# What a minibinder needs against an ECF sigma-70 factor from Clostridiales

## The surface being covered

The target was an RNA polymerase sigma-70 factor of the ECF subfamily, from a Clostridiales bacterium; the sequence may be one domain of it. Sigma factors guide RNA polymerase to promoters. The surface covered by the binder was mostly helical and chemically mixed: leucines, isoleucines, valines and a tyrosine supplied greasy contact area, arginines and a lysine supplied positive charge, and glutamates supplied negative charge.

The binder was a 73-residue minibinder with three helices. Every structure and every binding result described here was computed by a model; none was measured in a laboratory.

Target sequence: MFQAEIRRIEKLLYRIAWSYMGSNADVEDAVQDALIKAWEKRESLRDLKQFRPWMSRILTNQCKDLLRKRKKWNFCPLEEAAAQEANAPEPDAPVLEAVSKLKPELSLLITLHYVDGYSIQDLANTLGIPESTVKTRMRSARKQIGKALLVELEEEAE

Starting binder sequence: SSSEEKIIKLVIILGSVLNEDDEEEKERILKIIAKELSKMSEEEREKIYEKAMKYDEDGNSDEIKKVFELASQ

Predicted structure:
Amino acid sequence: MFQAEIRRIEKLLYRIAWSYMGSNADVEDAVQDALIKAWEKRESLRDLKQFRPWMSRILTNQCKDLLRKRKKWNFCPLEEAAAQEANAPEPDAPVLEAVSKLKPELSLLITLHYVDGYSIQDLANTLGIPESTVKTRMRSARKQIGKALLVELEEEAE
Amino acid sequence: SSSEEKIIKLVIILGSVLNEDDEEEKERILKIIAKELSKMSEEEREKIYEKAMKYDEDGNSDEIKKVFELASQ
Repeated sequence: MFQAEIRRIEKLLYRIAWSYMGSNADVEDAVQDALIKAWEKRESLRDLKQFRPWMSRILTNQCKDLLRKRKKWNFCPLEEAAAQEANAPEPDAPVLEAVSKLKPELSLLITLHYVDGYSIQDLANTLGIPESTVKTRMRSARKQIGKALLVELEEEAE
Repeated sequence: SSSEEKIIKLVIILGSVLNEDDEEEKERILKIIAKELSKMSEEEREKIYEKAMKYDEDGNSDEIKKVFELASQ
């Protein structure tokens, strides 16, 4: 049951991890650590309808914790980049360059919404955040990347 | 492939411009979008239209229809 639910949201988990982490190894570490923590806390989950927001929160917190620890320890970026190849599953959908420059929370929303087809309500339920917050963040994200994409479109039209 | 990327790009641009406060700039950009839509296949335009209507949270359905009418001429 737990394993089946994880398998159903595997794509979502990697979407979340890739929105925060800059490397394959970090993505894999974040997902594995989150799965271990989710297993330890599994009895706190009473309703399977809450599995997605519950698991999404665990993973998001794990990603943020990993980023915080690295900032504190001043990791060498070159060594991490060299050691971290694209071995973790990457999302199948196209990734627009403008989307990758957004803050992780905004990049995730744009990708899930426009690429993976999540409705505003699906995003709220899946990520455990209010629908009004999703709408506000989505408008901000669209505004930030819409201008960049328009410039690209105009240049291609020449 | 790159067709799907272009579809997503246009849906995002359309969603952004429909909330533009400057009516002259909004109209300028909408004409650019209509021109790009007219260069695309009917199947691609239908996909963009369906997504634009599906993701419309601000009551812009009439403007979306107008843009696609212009693209069809």

In the starting design, the binder's first helix ran Val11, Ile12 and Ile13 against the target's Tyr114, Ile145, Leu149, Leu150 and Leu153. Its second helix met the target's Leu150, Leu153 and Glu154, and its third placed Tyr55 by the target's His113 and Tyr114. Each variant below was built on the parent, meaning the best design up to that point.

## The Tyr114 region: first and third helices

The first variant combined Glu4→Ile + Val11→Ile + Tyr55→Gln. In the parent, Glu4 only grazed the target's Pro94, Val11 lay against Tyr114, and Tyr55 contacted His113 and Tyr114 while hydrogen-bonding to the backbone of His113. The complex formed by the target and this triple variant was predicted to be about as tight as the parent's, so the parent stayed. Ile4 now contacted Pro94, Ile11 kept Tyr114, and Gln55 kept the backbone hydrogen bond but lost the His113 packing. A polar side chain that can still hydrogen-bond may have been an adequate stand-in for tyrosine.

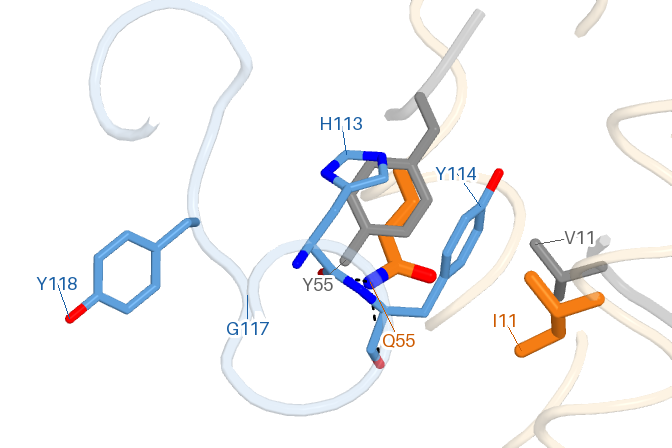
Close-up of Tyr55→Gln and Val11→Ile near the target's His113, Tyr114, Gly117 and Tyr118, with the old side chains gray, the new ones orange and the target's residues blue. The close-ups each come from a single predicted structure, whose polar contacts are dashed; the text follows the consensus of the predictions, so the two can differ.

The next variant paired Ile8→Val + Tyr55→Phe. Ile8 had made only light contact with the target's Pro94, Leu96, Tyr114 and Val115; Tyr55 had the role just described. Relative to the parent, the pair was predicted to make the interaction neither stronger nor weaker, and it was not adopted. Phe55 lost the hydrogen bond but still packed against His113 and Tyr114, and added Gly117. Retained aromatic contact probably offset the missing polar one.

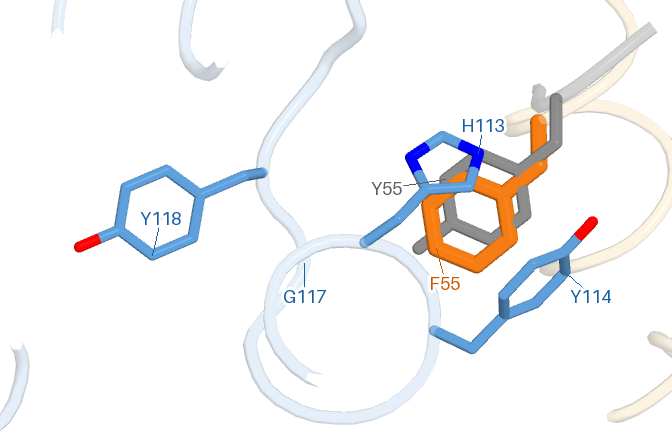
Close-up of Tyr55→Phe near the target's His113, Tyr114, Gly117 and Tyr118.

Then came Val11→Phe + Gly15→Leu + Tyr55→His. Val11 had packed on the target's Tyr114, and Gly15 had lightly touched Arg142. The binder bearing these changes was predicted to underperform the parent, which was kept. Phe11 stayed on Tyr114, Leu15 packed on Arg142, and His55 hydrogen-bonded to His113. Elsewhere, the binder's Glu5 lost Leu96 and Ile12 lost Tyr114. The extra bulk at positions 11 and 15 may have pushed these neighbours out of place, though the changes were not tested separately.

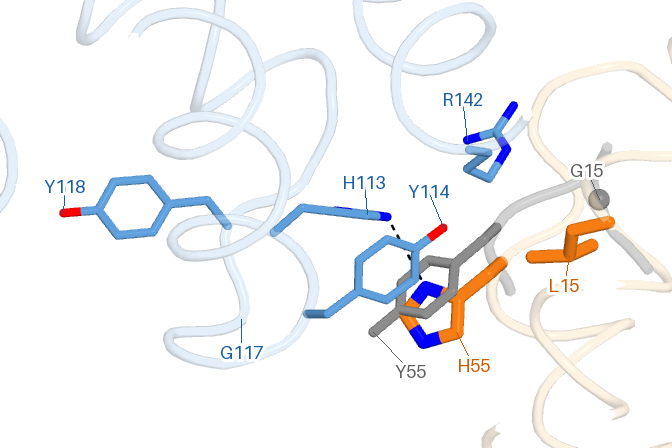
Close-up of Tyr55→His and Gly15→Leu near the target's His113, Tyr114, Gly117, Tyr118 and Arg142.

Histidine returned in Ile12→Phe + Ile32→Val + Tyr55→His. Ile12 had packed on the target's Tyr114, Ile145 and Leu149, and Ile32 on Glu154. Against the parent, this variant was predicted to tie on affinity, and the parent was retained. Phe12 reached Val95, Tyr114, Arg142 and Ile145 but gave up Leu149, while the smaller Val32 made only slight contact with Leu153. The larger ring at position 12 seems to have exchanged one set of contacts for another. The tie also makes His55 a less likely culprit for the previous loss.

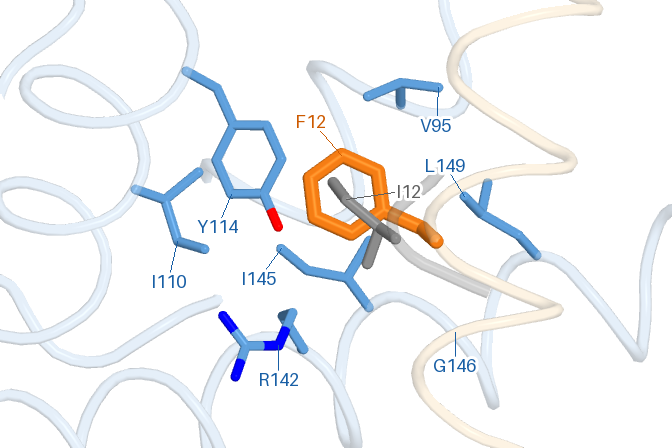
Close-up of Ile12→Phe near the target's Val95, Ile110, Tyr114, Arg142, Ile145, Gly146 and Leu149.

## The leucine and glutamate edge: first and second helices

The following variant was Lys9→Gly + Glu36→Val. Lys9 had packed on the target's Leu149 and formed salt bridges with Glu152 and Glu156; Glu36 had packed on Leu153. The complex with this double variant was predicted to be tighter than the parent's, and both changes were carried forward. Gly9 did little more than brush Val95 and Leu149, so two salt bridges were gone. Val36, however, packed on Leu153, Glu156 and Ala157. A likely reason is that a greasy side chain suits this spot better than a negative one beside Glu156, but the two changes were never separated.

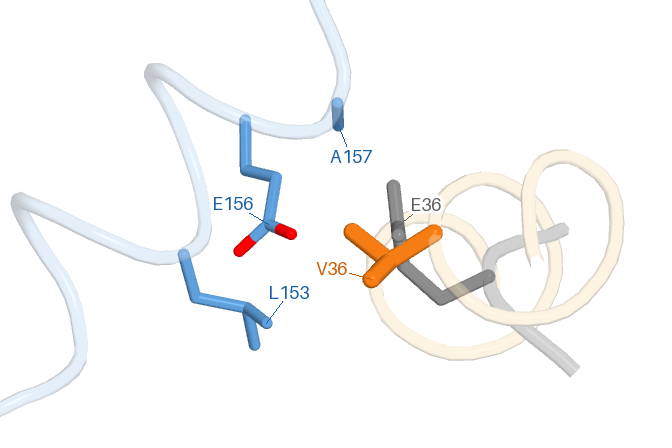
Close-up of Glu36→Val near the target's Leu153, Glu156 and Ala157.

On this new parent came Ile8→Thr + Ile12→Val + Tyr55→Glu. Ile8 had skimmed the target's Tyr114 and Val115, Ile12 had packed on Tyr114, Arg142 and Ile145, and Tyr55 had kept its original contacts. Relative to the parent, the trio was predicted to make the interaction much weaker, and it was dropped. Val12 touched the same residues as before, Thr8 packed on Tyr114, and Glu55 still met His113 and Tyr114. The contacts alone do not explain so large a drop; the combined loss of greasy surface is one possibility.

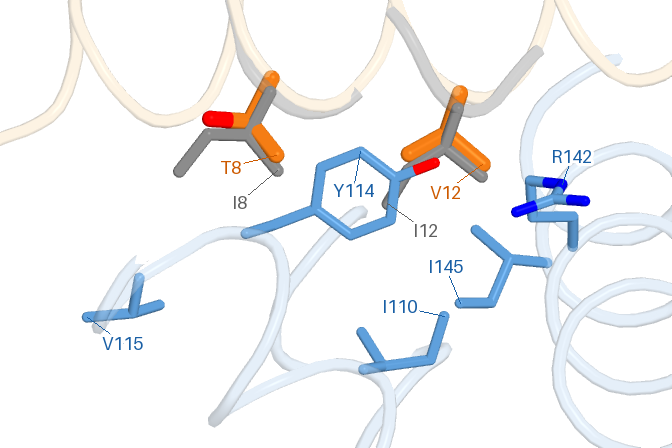
Close-up of Ile12→Val and Ile8→Thr near the target's Ile110, Tyr114, Val115, Arg142 and Ile145.

Next was Leu10→Trp + Ile12→Asp + Ile13→Leu. Leu10 had lightly touched the target's Leu153, Ile12 had packed on Tyr114, Arg142 and Ile145, and Ile13 on Leu149 and Leu153. The binder bearing these changes was predicted to fall far short of the parent, which remained in place. The model could not settle on a reliable placement, so there are no new contacts to interpret. A charged Asp12 among mostly greasy neighbours is a plausible cause, but Trp10 and Leu13 cannot be cleared.

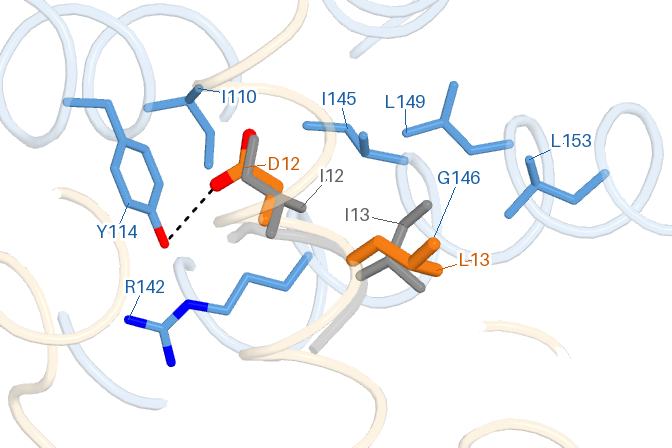
Close-up of Ile12→Asp and Ile13→Leu near the target's Ile110, Tyr114, Arg142, Ile145, Gly146, Leu149 and Leu153.

Asn19→Ile + Val36→Leu + Asp58→Gly followed. Asn19 had packed on the target's Arg139, Val36 on Leu153, Glu156 and Ala157, and Asp58 had lightly touched Arg139 and Arg142. Against the parent, the variant was predicted to lose heavily on affinity, and none of it was kept. Ile19 and Leu36 held the same contacts as their predecessors, but Gly58 had none. The binder's Glu57 also lost Ile120, and Lys39 lost a hydrogen bond to the backbone of Glu158. A greasy Ile19 offers nothing polar to an arginine, which may have contributed; the share of each change is unknown.

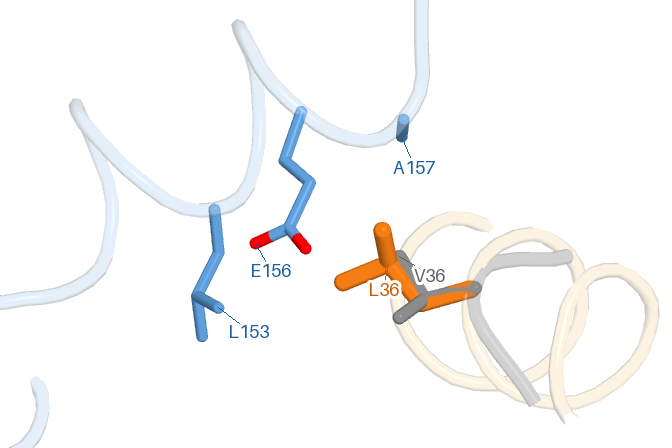
Close-up of Val36→Leu near the target's Leu153, Glu156 and Ala157.

## The arginine patch and its surroundings

The next variant joined Asn19→Glu + Glu25→Lys + Tyr55→Leu. Asn19 had packed on the target's Arg139, Glu25 had touched nothing steadily, and Tyr55 had packed on His113 and Tyr114 with its backbone hydrogen bond to His113. The complex with this triple variant was predicted to be tighter than the parent's, and all three changes were carried forward. Glu19 formed salt bridges with Arg139 and Arg142. Leu55 kept its packing without the hydrogen bond, and the binder's Lys51 gained one to the backbone of Tyr114. Opposite charges at position 19 offer the simplest explanation, although Leu55 may have shared in the gain; Lys25 still made no steady contact.

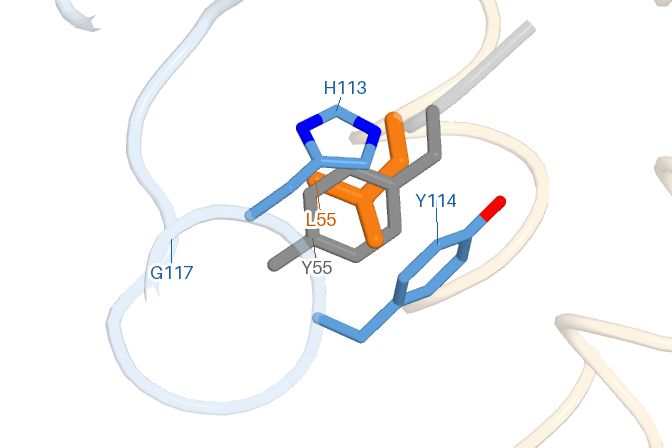
Close-up of Tyr55→Leu near the target's His113, Tyr114 and Gly117.

Ile13→Val + Ser16→Tyr was built on that parent. Ile13 had packed on the target's Leu149 and Leu153; Ser16 had packed on Arg142 and hydrogen-bonded to its backbone. Relative to the parent, the pair was predicted to make the interaction neither stronger nor weaker, so the parent stood. Val13 added Leu150, and Tyr16 spread over Arg142, Lys143, Gly146, Lys147 and Leu150. The broader contact of the larger Tyr16 may have paid for the lost hydrogen bond.

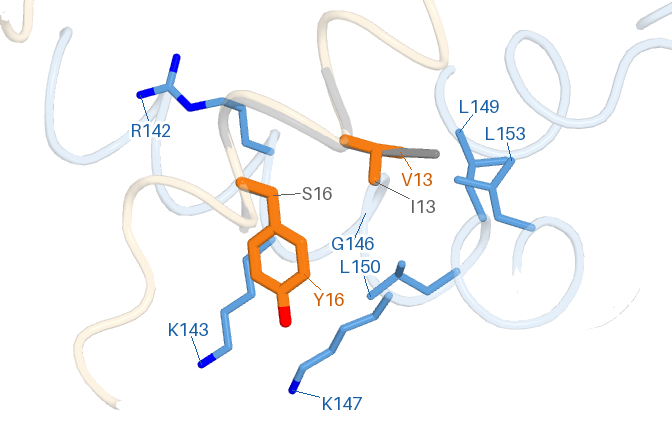
Close-up of Ser16→Tyr and Ile13→Val near the target's Arg142, Lys143, Gly146, Lys147, Leu149, Leu150 and Leu153.

Leucine was then placed at two polar positions: Ser16→Leu + Lys51→Leu. Ser16 had the contacts just given, and Lys51 had packed on the target's Tyr114 and hydrogen-bonded to its backbone. The binder bearing both leucines was predicted to do far worse than the parent, which was retained. Leu16 packed on Arg142, Lys143 and Gly146, but Leu51 scarcely met Tyr114. Losing the polar contact from Lys51 is a reasonable suspect, though Leu16 may also have done harm.

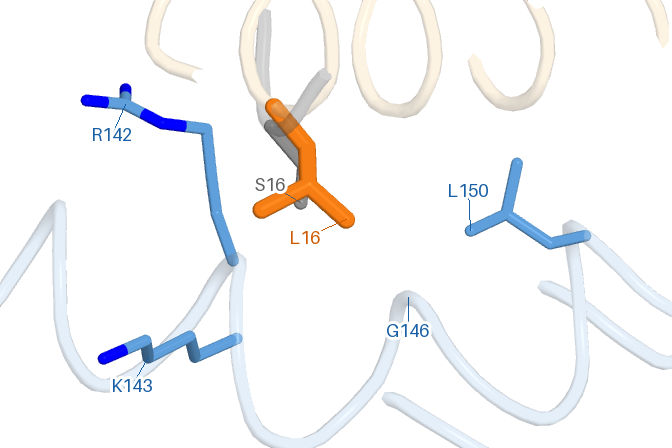
Close-up of Ser16→Leu near the target's Arg142, Lys143, Gly146 and Leu150.

Glu5→Arg + Arg28→Val + Asp58→Ala came next. Glu5 had packed on the target's Ala93 and Val95 and hydrogen-bonded to the backbone of Val95 and Leu96; Arg28 had formed a salt bridge with Glu154; Asp58 had only grazed Arg142. Against the parent, this variant was predicted to lose on affinity by a wide margin, and it was set aside. Arg5 packed on Val95 and Leu96 without the hydrogen bonds, while Val28 and Ala58 made no steady contact. Loss of the charge pair with Glu154 probably contributed.

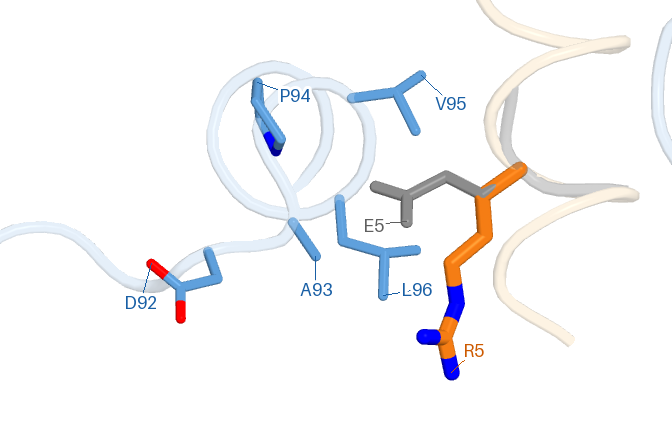
Close-up of Glu5→Arg near the target's Asp92, Ala93, Pro94, Val95 and Leu96.

## Back along the helices

Tyrosine was tried again in Ser2→Pro + Ser16→Tyr. Ser2 had no steady contact, and Ser16 still held the target's Arg142. The complex with this variant was predicted to be no different in tightness from the parent's, and the parent was kept. Pro2 touched nothing, and Tyr16 packed on Arg142, Lys143, Gly146 and Lys147. Once more, a wider contact probably balanced the lost hydrogen bond.

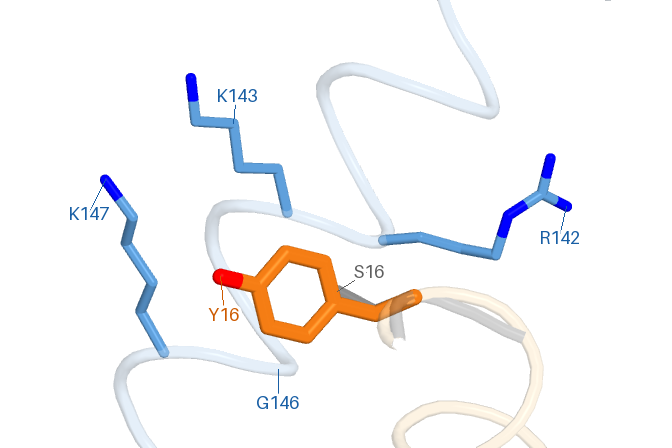
Close-up of Ser16→Tyr near the target's Arg142, Lys143, Gly146 and Lys147.

Ile13→Val + Glu57→Thr followed. Ile13 had packed on the target's Leu149 and Leu153; Glu57 had packed on Ile120 and hydrogen-bonded to its backbone. Relative to the parent, these changes were predicted to leave the interaction unchanged in strength, and they were not adopted. Val13 kept both leucines, while Thr57 kept the packing but not the hydrogen bond. Valine is only slightly smaller than isoleucine and just as greasy, which fits the small effect.

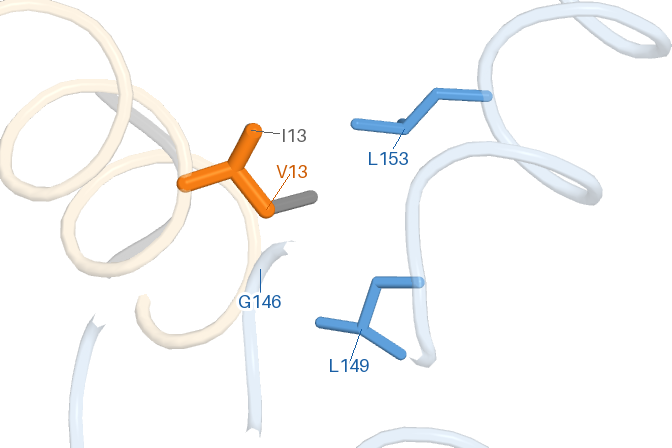
Close-up of Ile13→Val near the target's Gly146, Leu149 and Leu153.

Leu10→Arg + Asp58→Met altered two residues that had made only light contact, Leu10 with the target's Leu153 and Asp58 with Arg142. The binder bearing them was predicted to perform like the parent, which stayed. Arg10 packed on Leu153 and formed a salt bridge with Glu156; Met58 had no steady contact. The binder's Glu5 lost its hydrogen bonds to the backbone of Val95 and Leu96, which may have cancelled the benefit of the new charge pair.

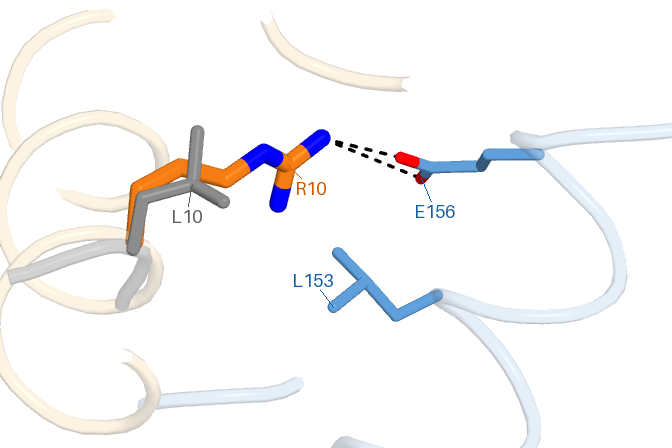
Close-up of Leu10→Arg near the target's Leu153 and Glu156.

In Ile13→Phe + Lys39→Tyr, Ile13 had packed on the target's Leu149 and Leu153, and Lys39 had hydrogen-bonded to the backbone of Glu156, Ala157 and Glu158. Against the parent, this variant was predicted to lose badly on affinity, and it was rejected. Phe13 touched more residues, adding Gly146 and Leu150, but Tyr39 only packed on Ala157. The lost hydrogen bonds of Lys39 are a likely cause, with the bulk of Phe13 another candidate.

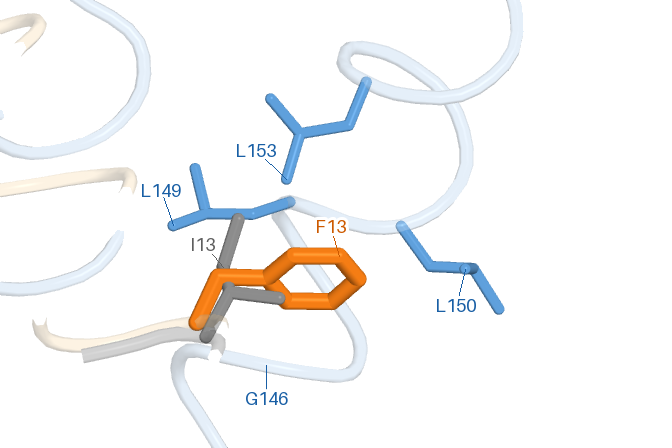
Close-up of Ile13→Phe near the target's Gly146, Leu149, Leu150 and Leu153.

The last variant was Glu19→Tyr + Arg28→Gln + Lys51→Glu. Glu19 had paired with the target's Arg139 and Arg142, Arg28 with Glu154, and Lys51 had held the backbone of Tyr114. The complex with this variant was predicted to be far looser than the parent's, so the parent remained. Tyr19 packed on Arg142 alone, and Gln28 and Glu51 made no steady contact. Removing three charged anchors together probably explains much of the loss, but not how it divides among them.

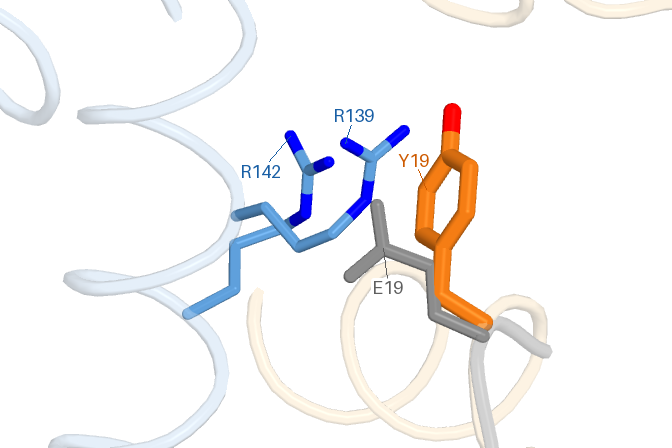
Close-up of Glu19→Tyr near the target's Arg139 and Arg142.

## The final design

The best design carried Lys9→Gly + Glu36→Val and Asn19→Glu + Glu25→Lys + Tyr55→Leu. It was predicted to bind far better than the starting design, and the model was confident in its interface.

Final binder sequence: SSSEEKIIGLVIILGSVLEEDDEEKKERILKIIAKVLSKMSEEEREKIYEKAMKLDEDGNSDEIKKVFELASQ

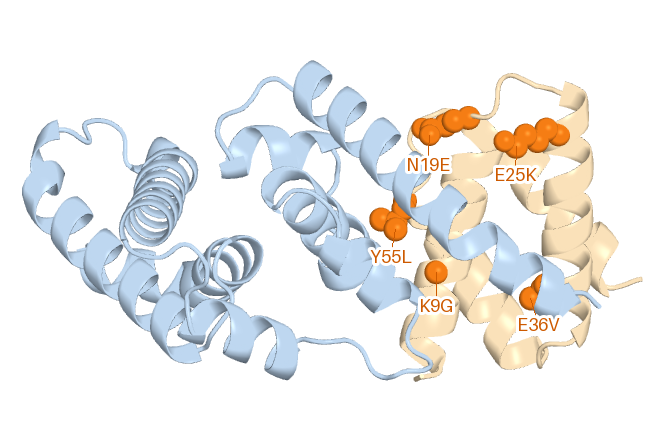
The whole final complex, with the target pale blue, the binder pale orange and the side chains that differ from the start shown as orange spheres.

## What this target wants from a binder

The predictions favor a greasy first-helix core. Position 12 should face the target's Tyr114 and Ile145 with isoleucine or perhaps phenylalanine, and aspartate there looks risky. Position 13 accepts isoleucine or valine against Leu149 and Leu153; leucine and phenylalanine appeared only in losing combinations. Position 36 appears to suit valine beside Leu153 and Ala157.

Around that core, charge should complement the target. Glutamate at 19 faces Arg139 and Arg142, and arginine at 28 faces Glu154; both replacements tried at 28 came in variants that fell far behind. Lysines at 51 and 39 are worth keeping for their hydrogen bonds to the target's backbone, though no variant tested either alone.

Other positions look more forgiving. Serine or tyrosine serves at 16, while leucine there remains doubtful. Position 55 tolerated several side chains and carries leucine in the best design, but glutamate appeared only in a large loss. Above all, the predictions advise against giving up charged anchors for neutral or oppositely charged side chains, and against judging a change by its number of contacts alone.